# Editing a nanobody against an Alteromonas TonB C-terminal domain-containing protein

Target: MKYAFLASVFTLLSFNVHAVDVFGAVEITHLSPEKAERIWEREKQVMPRSPKAMAMKSVRGCSVFKFDVTEEGKVKNLELVSSLPEAKHFKPVKKLIKGWDWKVIEGKAKANEQKLVRLDFCMNRESSESVEAQCKAQTQLACE

Starting nanobody: EVQLVESGGGLVQAGGSLRLSCVASGITSPLYLLAWYRQPPGNERDWVATIYRKVTFYADSVKGRFTVSRDNAKNTLYLQMNSLEPEDTATYYCWDYGHQIWGQGTLVTVSS

Folding the sequences together gives this model.
């Protein structure tokens, strides 16, 4: 939904329809541990959508979290380590992370694993392909 | 161009200690995630430790014996290695995630 309020407040003589597609992307970057050392991975590898509260406010940027995945596969000690913009914008990401289901990587034994995970949230008005590329590139920039 | 230079490697007896340094030069943007890796002779490069801000992570094989730290004023990453074992013999490399660059490595040899 883009415009409707002002267009509807204008008399219907307005020709300015501002229905502009907004494309979003989320990237998850597993900063630590290194891939060979990982014990736990998300059960579903599909990229999550932005939390509704963040999408409604057009929040863009990045956040870095540290947490444990316990030997029972549960998230504990979840902490926002850094973000850009400020931390208040990324509070909904905690619930997103706590909702992930975890499975043990084939060949690994269950154990507690501390993780450092970065999430990037990107939006543009070009295309799904463009915003995905933008978001992948954004993951290489400092998040603070 | 950002460059990373490791130093502090050498020959040490088992049970000894060494401190490695990695100095970054040509910095035009802040360093953010830094790591140590090592490559034992004839083997693949293995992750050792990561530091992001004040948060540190260690491979199980070095936990409790190695400490990673950084001095942002000097753009320097450190690895304090205590209680060294022959299995710690490797070329040690620093890694800068933000610029996607490696140092050239410093050789650590631990004799029994």
């Amino acid at each position: 939904m883009k415009y409707a309020f002002l267009a509807s407040v204008f008399t219907l003589l307005s020709f300015n329809v501002h229905a502009v597609d907004v494309f979003g992307a989320v990237e998850i970057t597993h900063l630590s541990p290194e891939k060979a050392e990982r014990i736990w991975e998300r059960e579903k590898q599909v990229m999550p959508r932005s939390p509704k509260a963040m999408a409604m406010k057009s929040v863009r940027g990045c956040s870095v979290f540290k947490f444990d995945v316990t030997e029972e596969g549960k998230v504990k000690n979840l902490e926002l380590v850094s973000s850009l913009p400020e931390a208040k914008h990324f509070k909904p990401v905690k619930k997103l992370i706590k909702g992930w289901d975890w499975k043990v990587i084939e060949g690994k034994a269950k154990a507690n694993e501390q993780k450092l995970v970065r999430l990037d949230f990107c939006m543009n008005r070009e295309s799904s392909e463009s915003v995905e590329a933008q978001c992948k590139a954004q993951t290489q920039l400092a998040c603070e | 161009e950002v460059q990373l230079v490791e130093s502090g490697g050498g020959l040490v007896q088992a049970g000894g200690s060494l401190r490695l340094s990695c100095v970054a030069s040509g910095i035009t943007s802040p360093l953010y995630l830094l790591a140590w890796y090592r490559q034992p002779p004839g083997n693949e490069r293995d992750w050792v430790a990561t530091i992001y801000r004040k948060v540190t992570f260690y491979a199980d094989s070095v936990k409790g014996r190695f400490t990673v730290s950084r001095d942002n004023a000097k753009n320097t990453l450190y690895l304090q290695m205590n209680s060294l074992e022959p299995e710690d013999t490797a070329t040690y490399y620093c890694w800068d995630y933000g610029h996607q660059i490696w140092g050239q490595g410093t050789l650590v040899t631990v004799s029994s």

The site spans target strands carrying Leu31, Val64, Val81, Ser82 and Leu116, with acidic Glu34 and Glu37 nearby and a tail ending at Glu144. All structures and binding changes here are computed predictions, not measurements.

Numbering is sequential along each chain rather than by an antibody scheme, and residues are the binder's unless marked as the target's. Each step is compared with the working design, the best so far.

## Step 1: V55I, Y97R, G98N

Should we expect these edits to leave binding intact, or change it?

Prediction: Change it, much for the better.

In CDR3, Tyr97 simply rests against target Leu31. Arg97 keeps that contact, hydrogen-bonds to the backbone of target His30 and Leu31, and forms a salt bridge with target Glu34, which framework Tyr37 releases. Ile55 and Asn98 repeat their predecessors' contacts, so arginine is the likeliest contributor, though untested alone. All three edits carry forward.

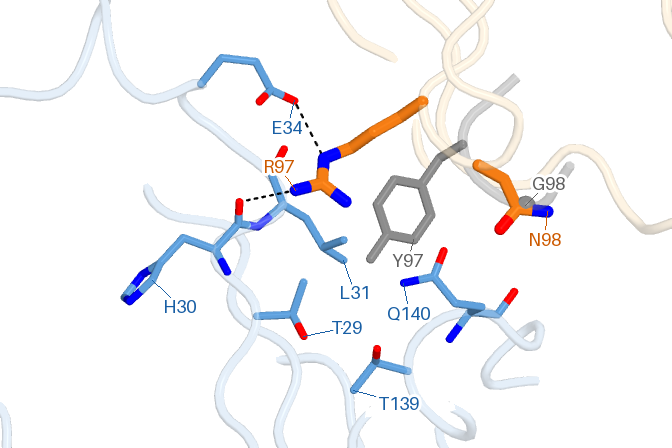
Y97R and G98N near target Leu31, Glu34 and Gln140, with old side chains gray, new ones orange and target residues blue. These views use one predicted model apiece and draw its polar contacts as dashes; the text follows the consensus of the predictions, so the two can differ.

## Step 2: Y32F, T50A, Y52N

If the binder carries these edits, does binding get stronger?

Prediction: No, it weakens greatly.

The variant cannot be placed reliably. In CDR2, Tyr52 lies against target Val64, Val81 and Leu116 and hydrogen-bonds to target Ser82; small, polar asparagine probably covers that patch poorly. Tyr32, against target Ala142, and Thr50, grazing target Ser32, may also matter.

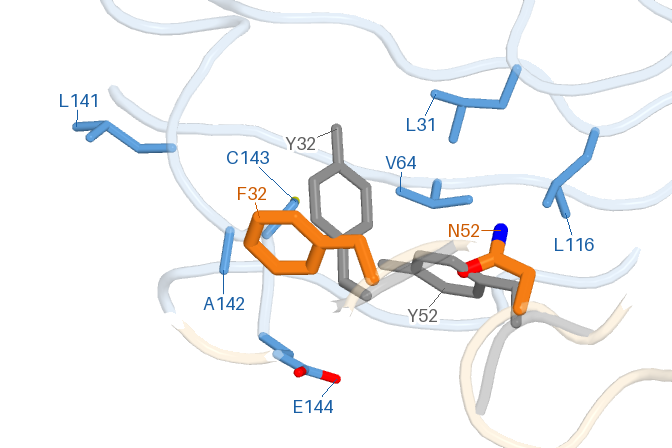
Y52N and Y32F laid onto the earlier pose, near target Val64, Leu116 and Ala142.

## Step 3: T50A, R97L

Imagine the working design with only these edits. How does its affinity compare?

Prediction: Much lower affinity.

No dependable binding arrangement emerges. Leucine cannot reproduce the side-chain hydrogen bonds or salt bridge of Arg97, a plausible cost, although T50A may contribute despite its marginal contact.

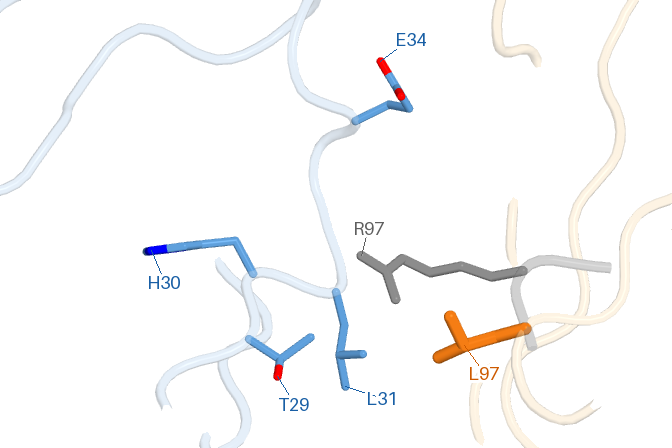
R97L beside target His30, Leu31 and Glu34.

## Step 4: L33N, Y52K, R97Y

What is the call on this trio: keep, cut, or indifferent?

Prediction: Cut; binding worsens sharply.

The binder adopts a different pose. Asn33 and Tyr97 sit away from target Leu31, with Tyr97 now against target Val22, Gly24, Val131 and Glu132. Lys52 makes only glancing contacts. Replacing Leu33 and Tyr52 with more polar residues may undermine the original fit.

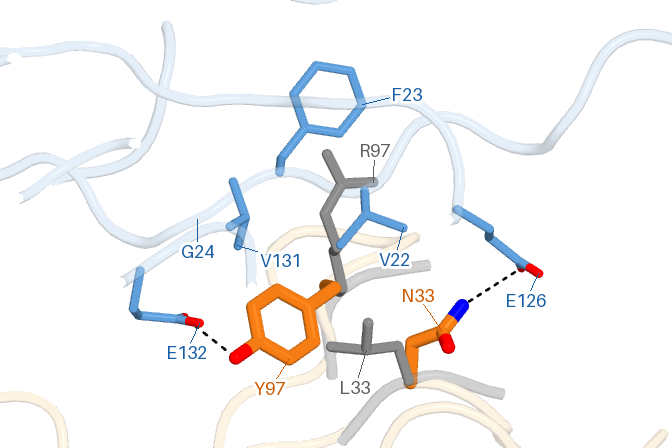
R97Y and L33N near target Val22, Val131 and Glu132, with the old binder laid onto the new pose.

## Step 5: R97N, N98D

Do these edits damage the interface?

Prediction: Yes, binding likely suffers badly.

Asn97 holds no lasting contact, giving up those of arginine with target His30, Leu31 and Glu34. Asp98 only brushes target Gln140 and Ala142. Shorter reach and a more negative CDR3 probably suit this acidic site poorly.

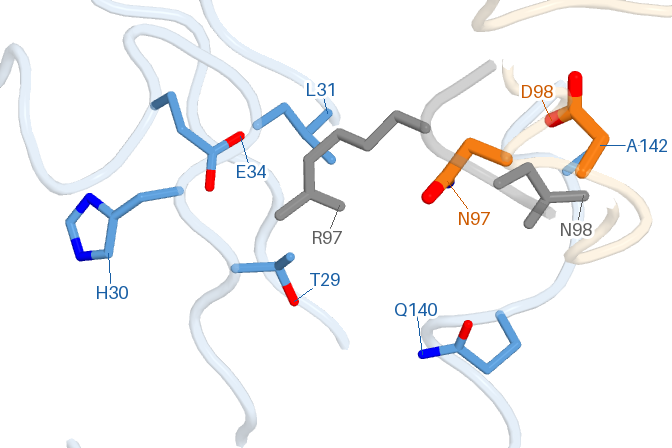
R97N and N98D near target Leu31, Glu34, Gln140 and Ala142.

## Step 6: Y52I, R53Y

A quick check on this pair: gain, loss, or wash?

Prediction: A large loss.

The pose shifts. Ile52 meets target Leu31 and Leu116 but lacks the hydrogen bond to target Ser82. Tyr53 reaches target Val64 and the Cys143 backbone, while forfeiting the salt bridge from Arg53 to target Glu144. Arg70 now pairs with that glutamate, apparently without compensating.

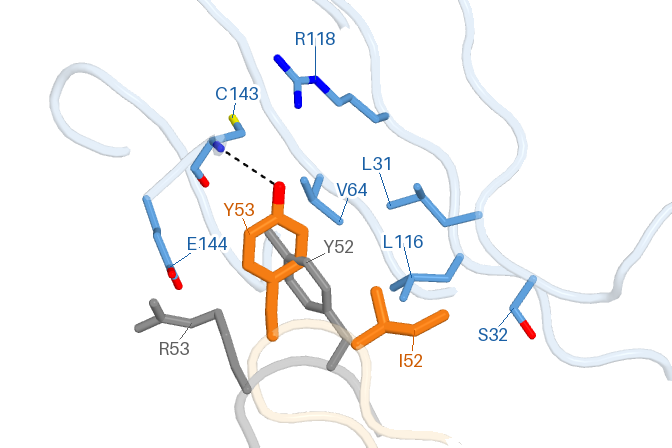
R53Y and Y52I among target Val64, Leu116, Cys143 and Glu144.

## Step 7: Y32N, L33Y

Should these CDR1 edits leave binding intact, or change it?

Prediction: Change it, for the better.

Position 32 trades contact with target Ala142 for a hydrogen bond to target Glu144. Tyr33 stays against target Leu31, as leucine does, and adds a hydrogen bond to its backbone. Elsewhere, Tyr37 regains its bond to target Glu34, while Arg97 loses its bond to target His30. The new polar contacts plausibly outweigh the losses, and both edits carry forward.

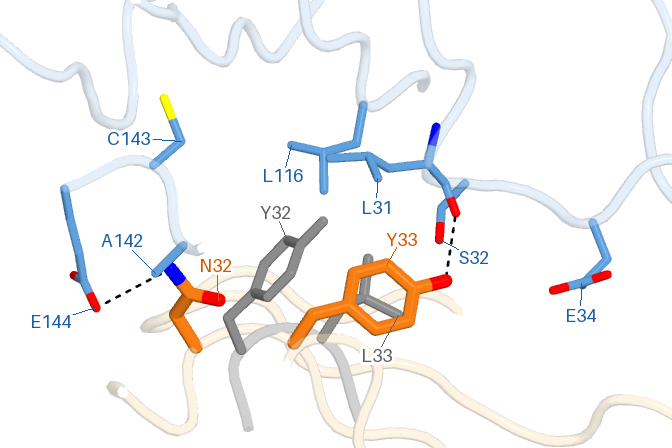
Y32N and L33Y beside target Leu31, Ala142 and Glu144.

## Step 8: Y52F, N98D

With these edits, does the binder hold more strongly?

Prediction: No, it holds far more weakly.

There is no trustworthy pose to inspect. Phenylalanine keeps the ring but lacks the hydroxyl for bonding to target Ser82, while Asp98 introduces charge where Asn98 now meets target Ala142. Either could be responsible.

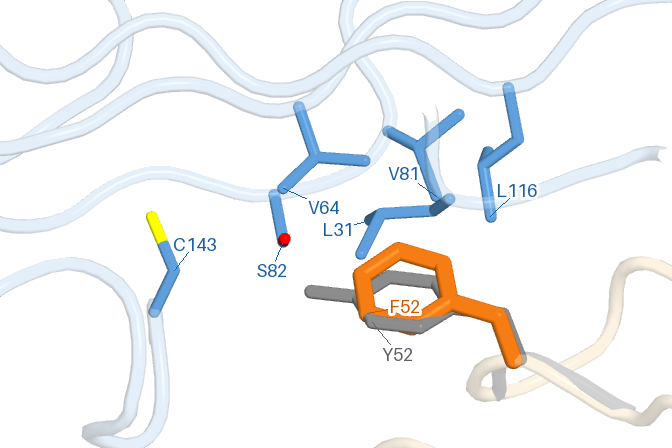
Y52F laid onto the earlier pose, near target Val64, Val81, Ser82 and Leu116.

## Step 9: I55L, N98S

Picture a version differing only by these edits. How does its affinity compare?

Prediction: Comparable affinity, roughly unchanged.

Leu55 sits against target Lys66 and Val81 just as Ile55 does, suggesting that either aliphatic shape fits. Ser98 loosens the contact with target Ala142, while Tyr33 gains a hydrogen bond to target Ser32. The working design retains Ile55 and Asn98.

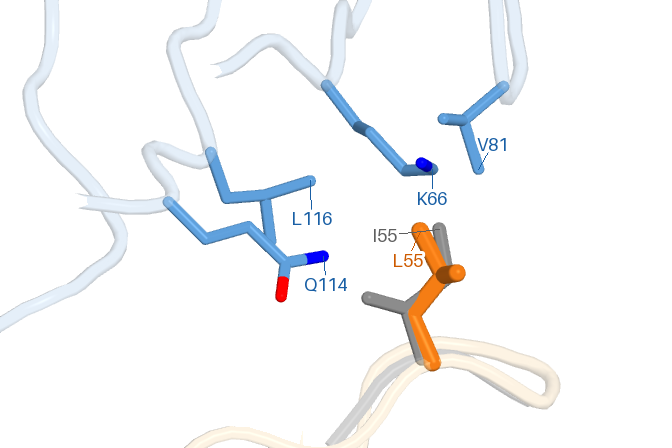
I55L beside target Lys66 and Val81.

## Step 10: P30I, L34M

Your call on these two: keep, cut, or indifferent?

Prediction: Keep; binding improves.

Ile30 touches target Glu144, as proline does, and neither Leu34 nor Met34 consistently reaches the target. Ala59 gains contact with target Glu37, but the contacts do not clearly explain the improvement. Both edits join the working design.

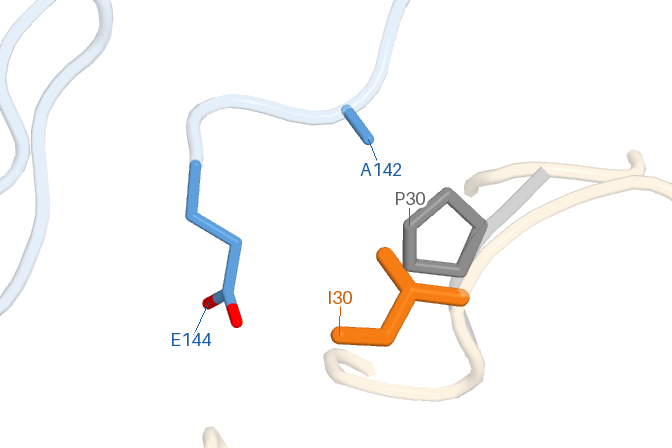
P30I near target Ala142 and Glu144.

## Step 11: S29W, R97Y

Can you tell whether these edits harm the interface?

Prediction: Yes, binding likely suffers greatly.

By now Arg97 has no salt bridge and lies near the like-charged target Arg118. It touches target Leu31 and hydrogen-bonds to the backbone of target Thr139, and Tyr97 does both too. Trp29 loses serine's faint contact with target Ala142. The cost may be indirect: Ile30 leaves target Glu144, and the Thr56 backbone loses its bond to target Gln114.

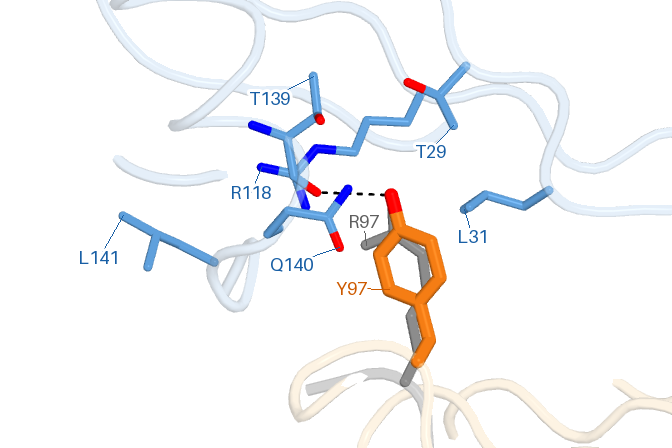
R97Y among target Leu31, Arg118 and Thr139.

## Step 12: N32I, N98D

Are these edits a gain, a loss, or a wash?

Prediction: A heavy loss.

Ile32 still touches target Glu144 but cannot make asparagine's hydrogen bond. Asp98 stays against target Ala142, placing negative charge near the acidic tail. Both may hurt, as may the lost bond between Thr56 and target Gln114.

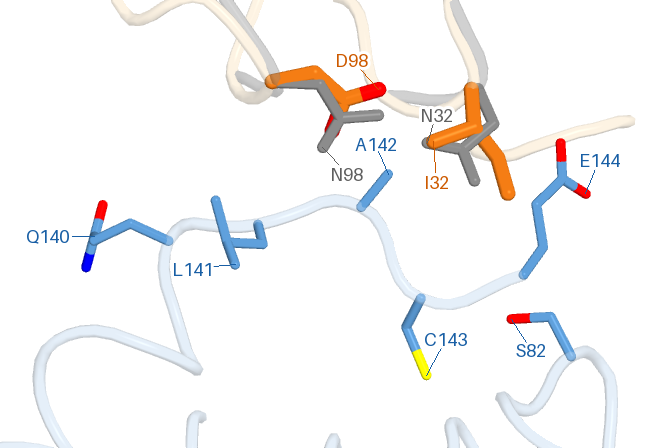
N32I and N98D beside target Ala142 and Glu144.

## Step 13: I30F, Y52T

Do you expect binding to stay intact with this pair, or change?

Prediction: Change, much for the worse.

The binder's placement becomes uncertain. Threonine has a hydroxyl but is probably too short to both cover the hydrophobic patch and reach target Ser82 as Tyr52 does. A bulkier Phe30 beside target Glu144 could also interfere.

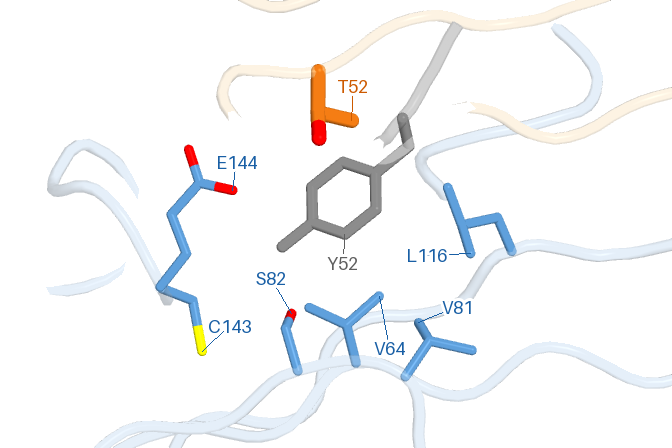
Y52T near target Val64, Val81, Ser82 and Leu116.

## Step 14: N32G, Y33F, K54D

Does binding strengthen if the binder takes these edits?

Prediction: No, it weakens instead.

Gly32 loses the hydrogen bond to target Glu144. Phe33 lies against target Leu31 and Leu116 but lacks tyrosine's bond to the target backbone. Position 54 makes no lasting contact either way. New hydrogen bonds from Thr50 and Tyr52 may soften the loss.

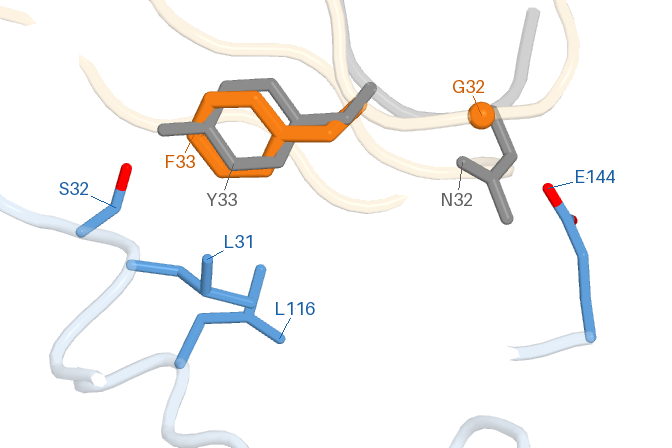
Y33F and N32G beside target Leu31, Leu116 and Glu144.

## Step 15: Y52R, A59L

Suppose only these two residues change. How does affinity compare?

Prediction: Far lower than that of the working design.

No credible complex forms. Arg52 would bring a charge onto the hydrophobic patch that tyrosine covers, and Leu59 might crowd target Glu37, which alanine already touches.

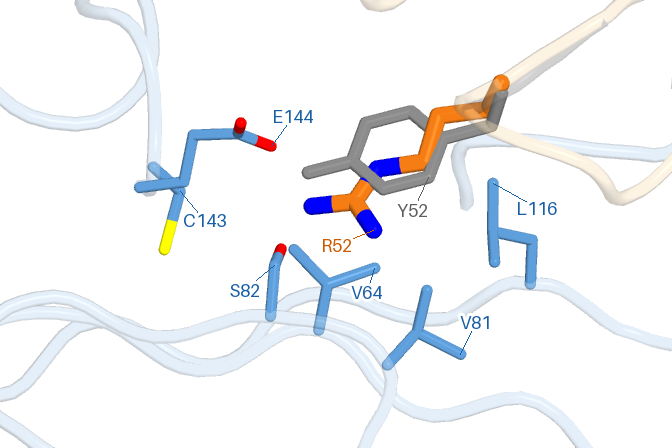
Y52R laid onto the earlier pose, near target Val64, Val81 and Leu116.

## Step 16: N32L, F57R

Keep, cut, or indifferent for these edits?

Prediction: Cut; binding worsens greatly.

The pose is unresolved. Phe57 nestles against target Ser32, Gln114, Lys115 and Leu116; arginine removes that ring and may be repelled by the lysine. Leu32 also cannot replace asparagine's hydrogen bond to target Glu144.

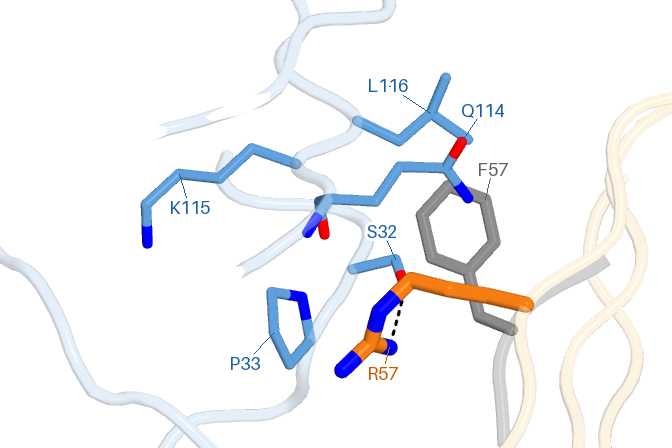
F57R among target Ser32, Gln114, Lys115 and Leu116.

## The resulting design and what the target wants

The best design carries P30I, Y32N, L33Y, L34M, V55I, Y97R and G98N. It is predicted to bind far better than the starting nanobody, with a confidently modelled interface.

Final sequence: EVQLVESGGGLVQAGGSLRLSCVASGITSILNYMAWYRQPPGNERDWVATIYRKITFYADSVKGRFTVSRDNAKNTLYLQMNSLEPEDTATYYCWDRNHQIWGQGTLVTVSS

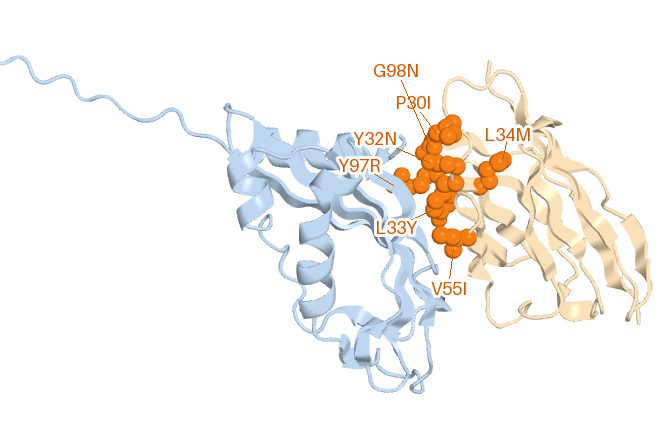
The final complex, with the target pale blue, the binder pale orange and side chains that differ from the start as orange spheres.

Because edits always come in groups, single-position preferences are inferences. In CDR2, the predictions favor Tyr52, with a ring for the hydrophobic strand surface and a hydroxyl for target Ser82, supported by aromatic Phe57 and an aliphatic residue at 55. In CDR1 they favor Asn32 for target Glu144, Tyr33 for target Leu31, and Ile30 together with Met34. Arginine is favored at 97, although its partners vary. Arg53 supplies a salt bridge to the target's tail, while framework Tyr37 and Trp47 cover the region around target Glu34.

The predictions disfavor variants that replace Tyr52, remove hydrogen bonding at 32 or 33, give up Arg97, or place arginine at 57 or aspartate at 98. Overall, they favor aromatic rings over the target's strands and hydrogen-bond donors or positive charge facing its glutamates.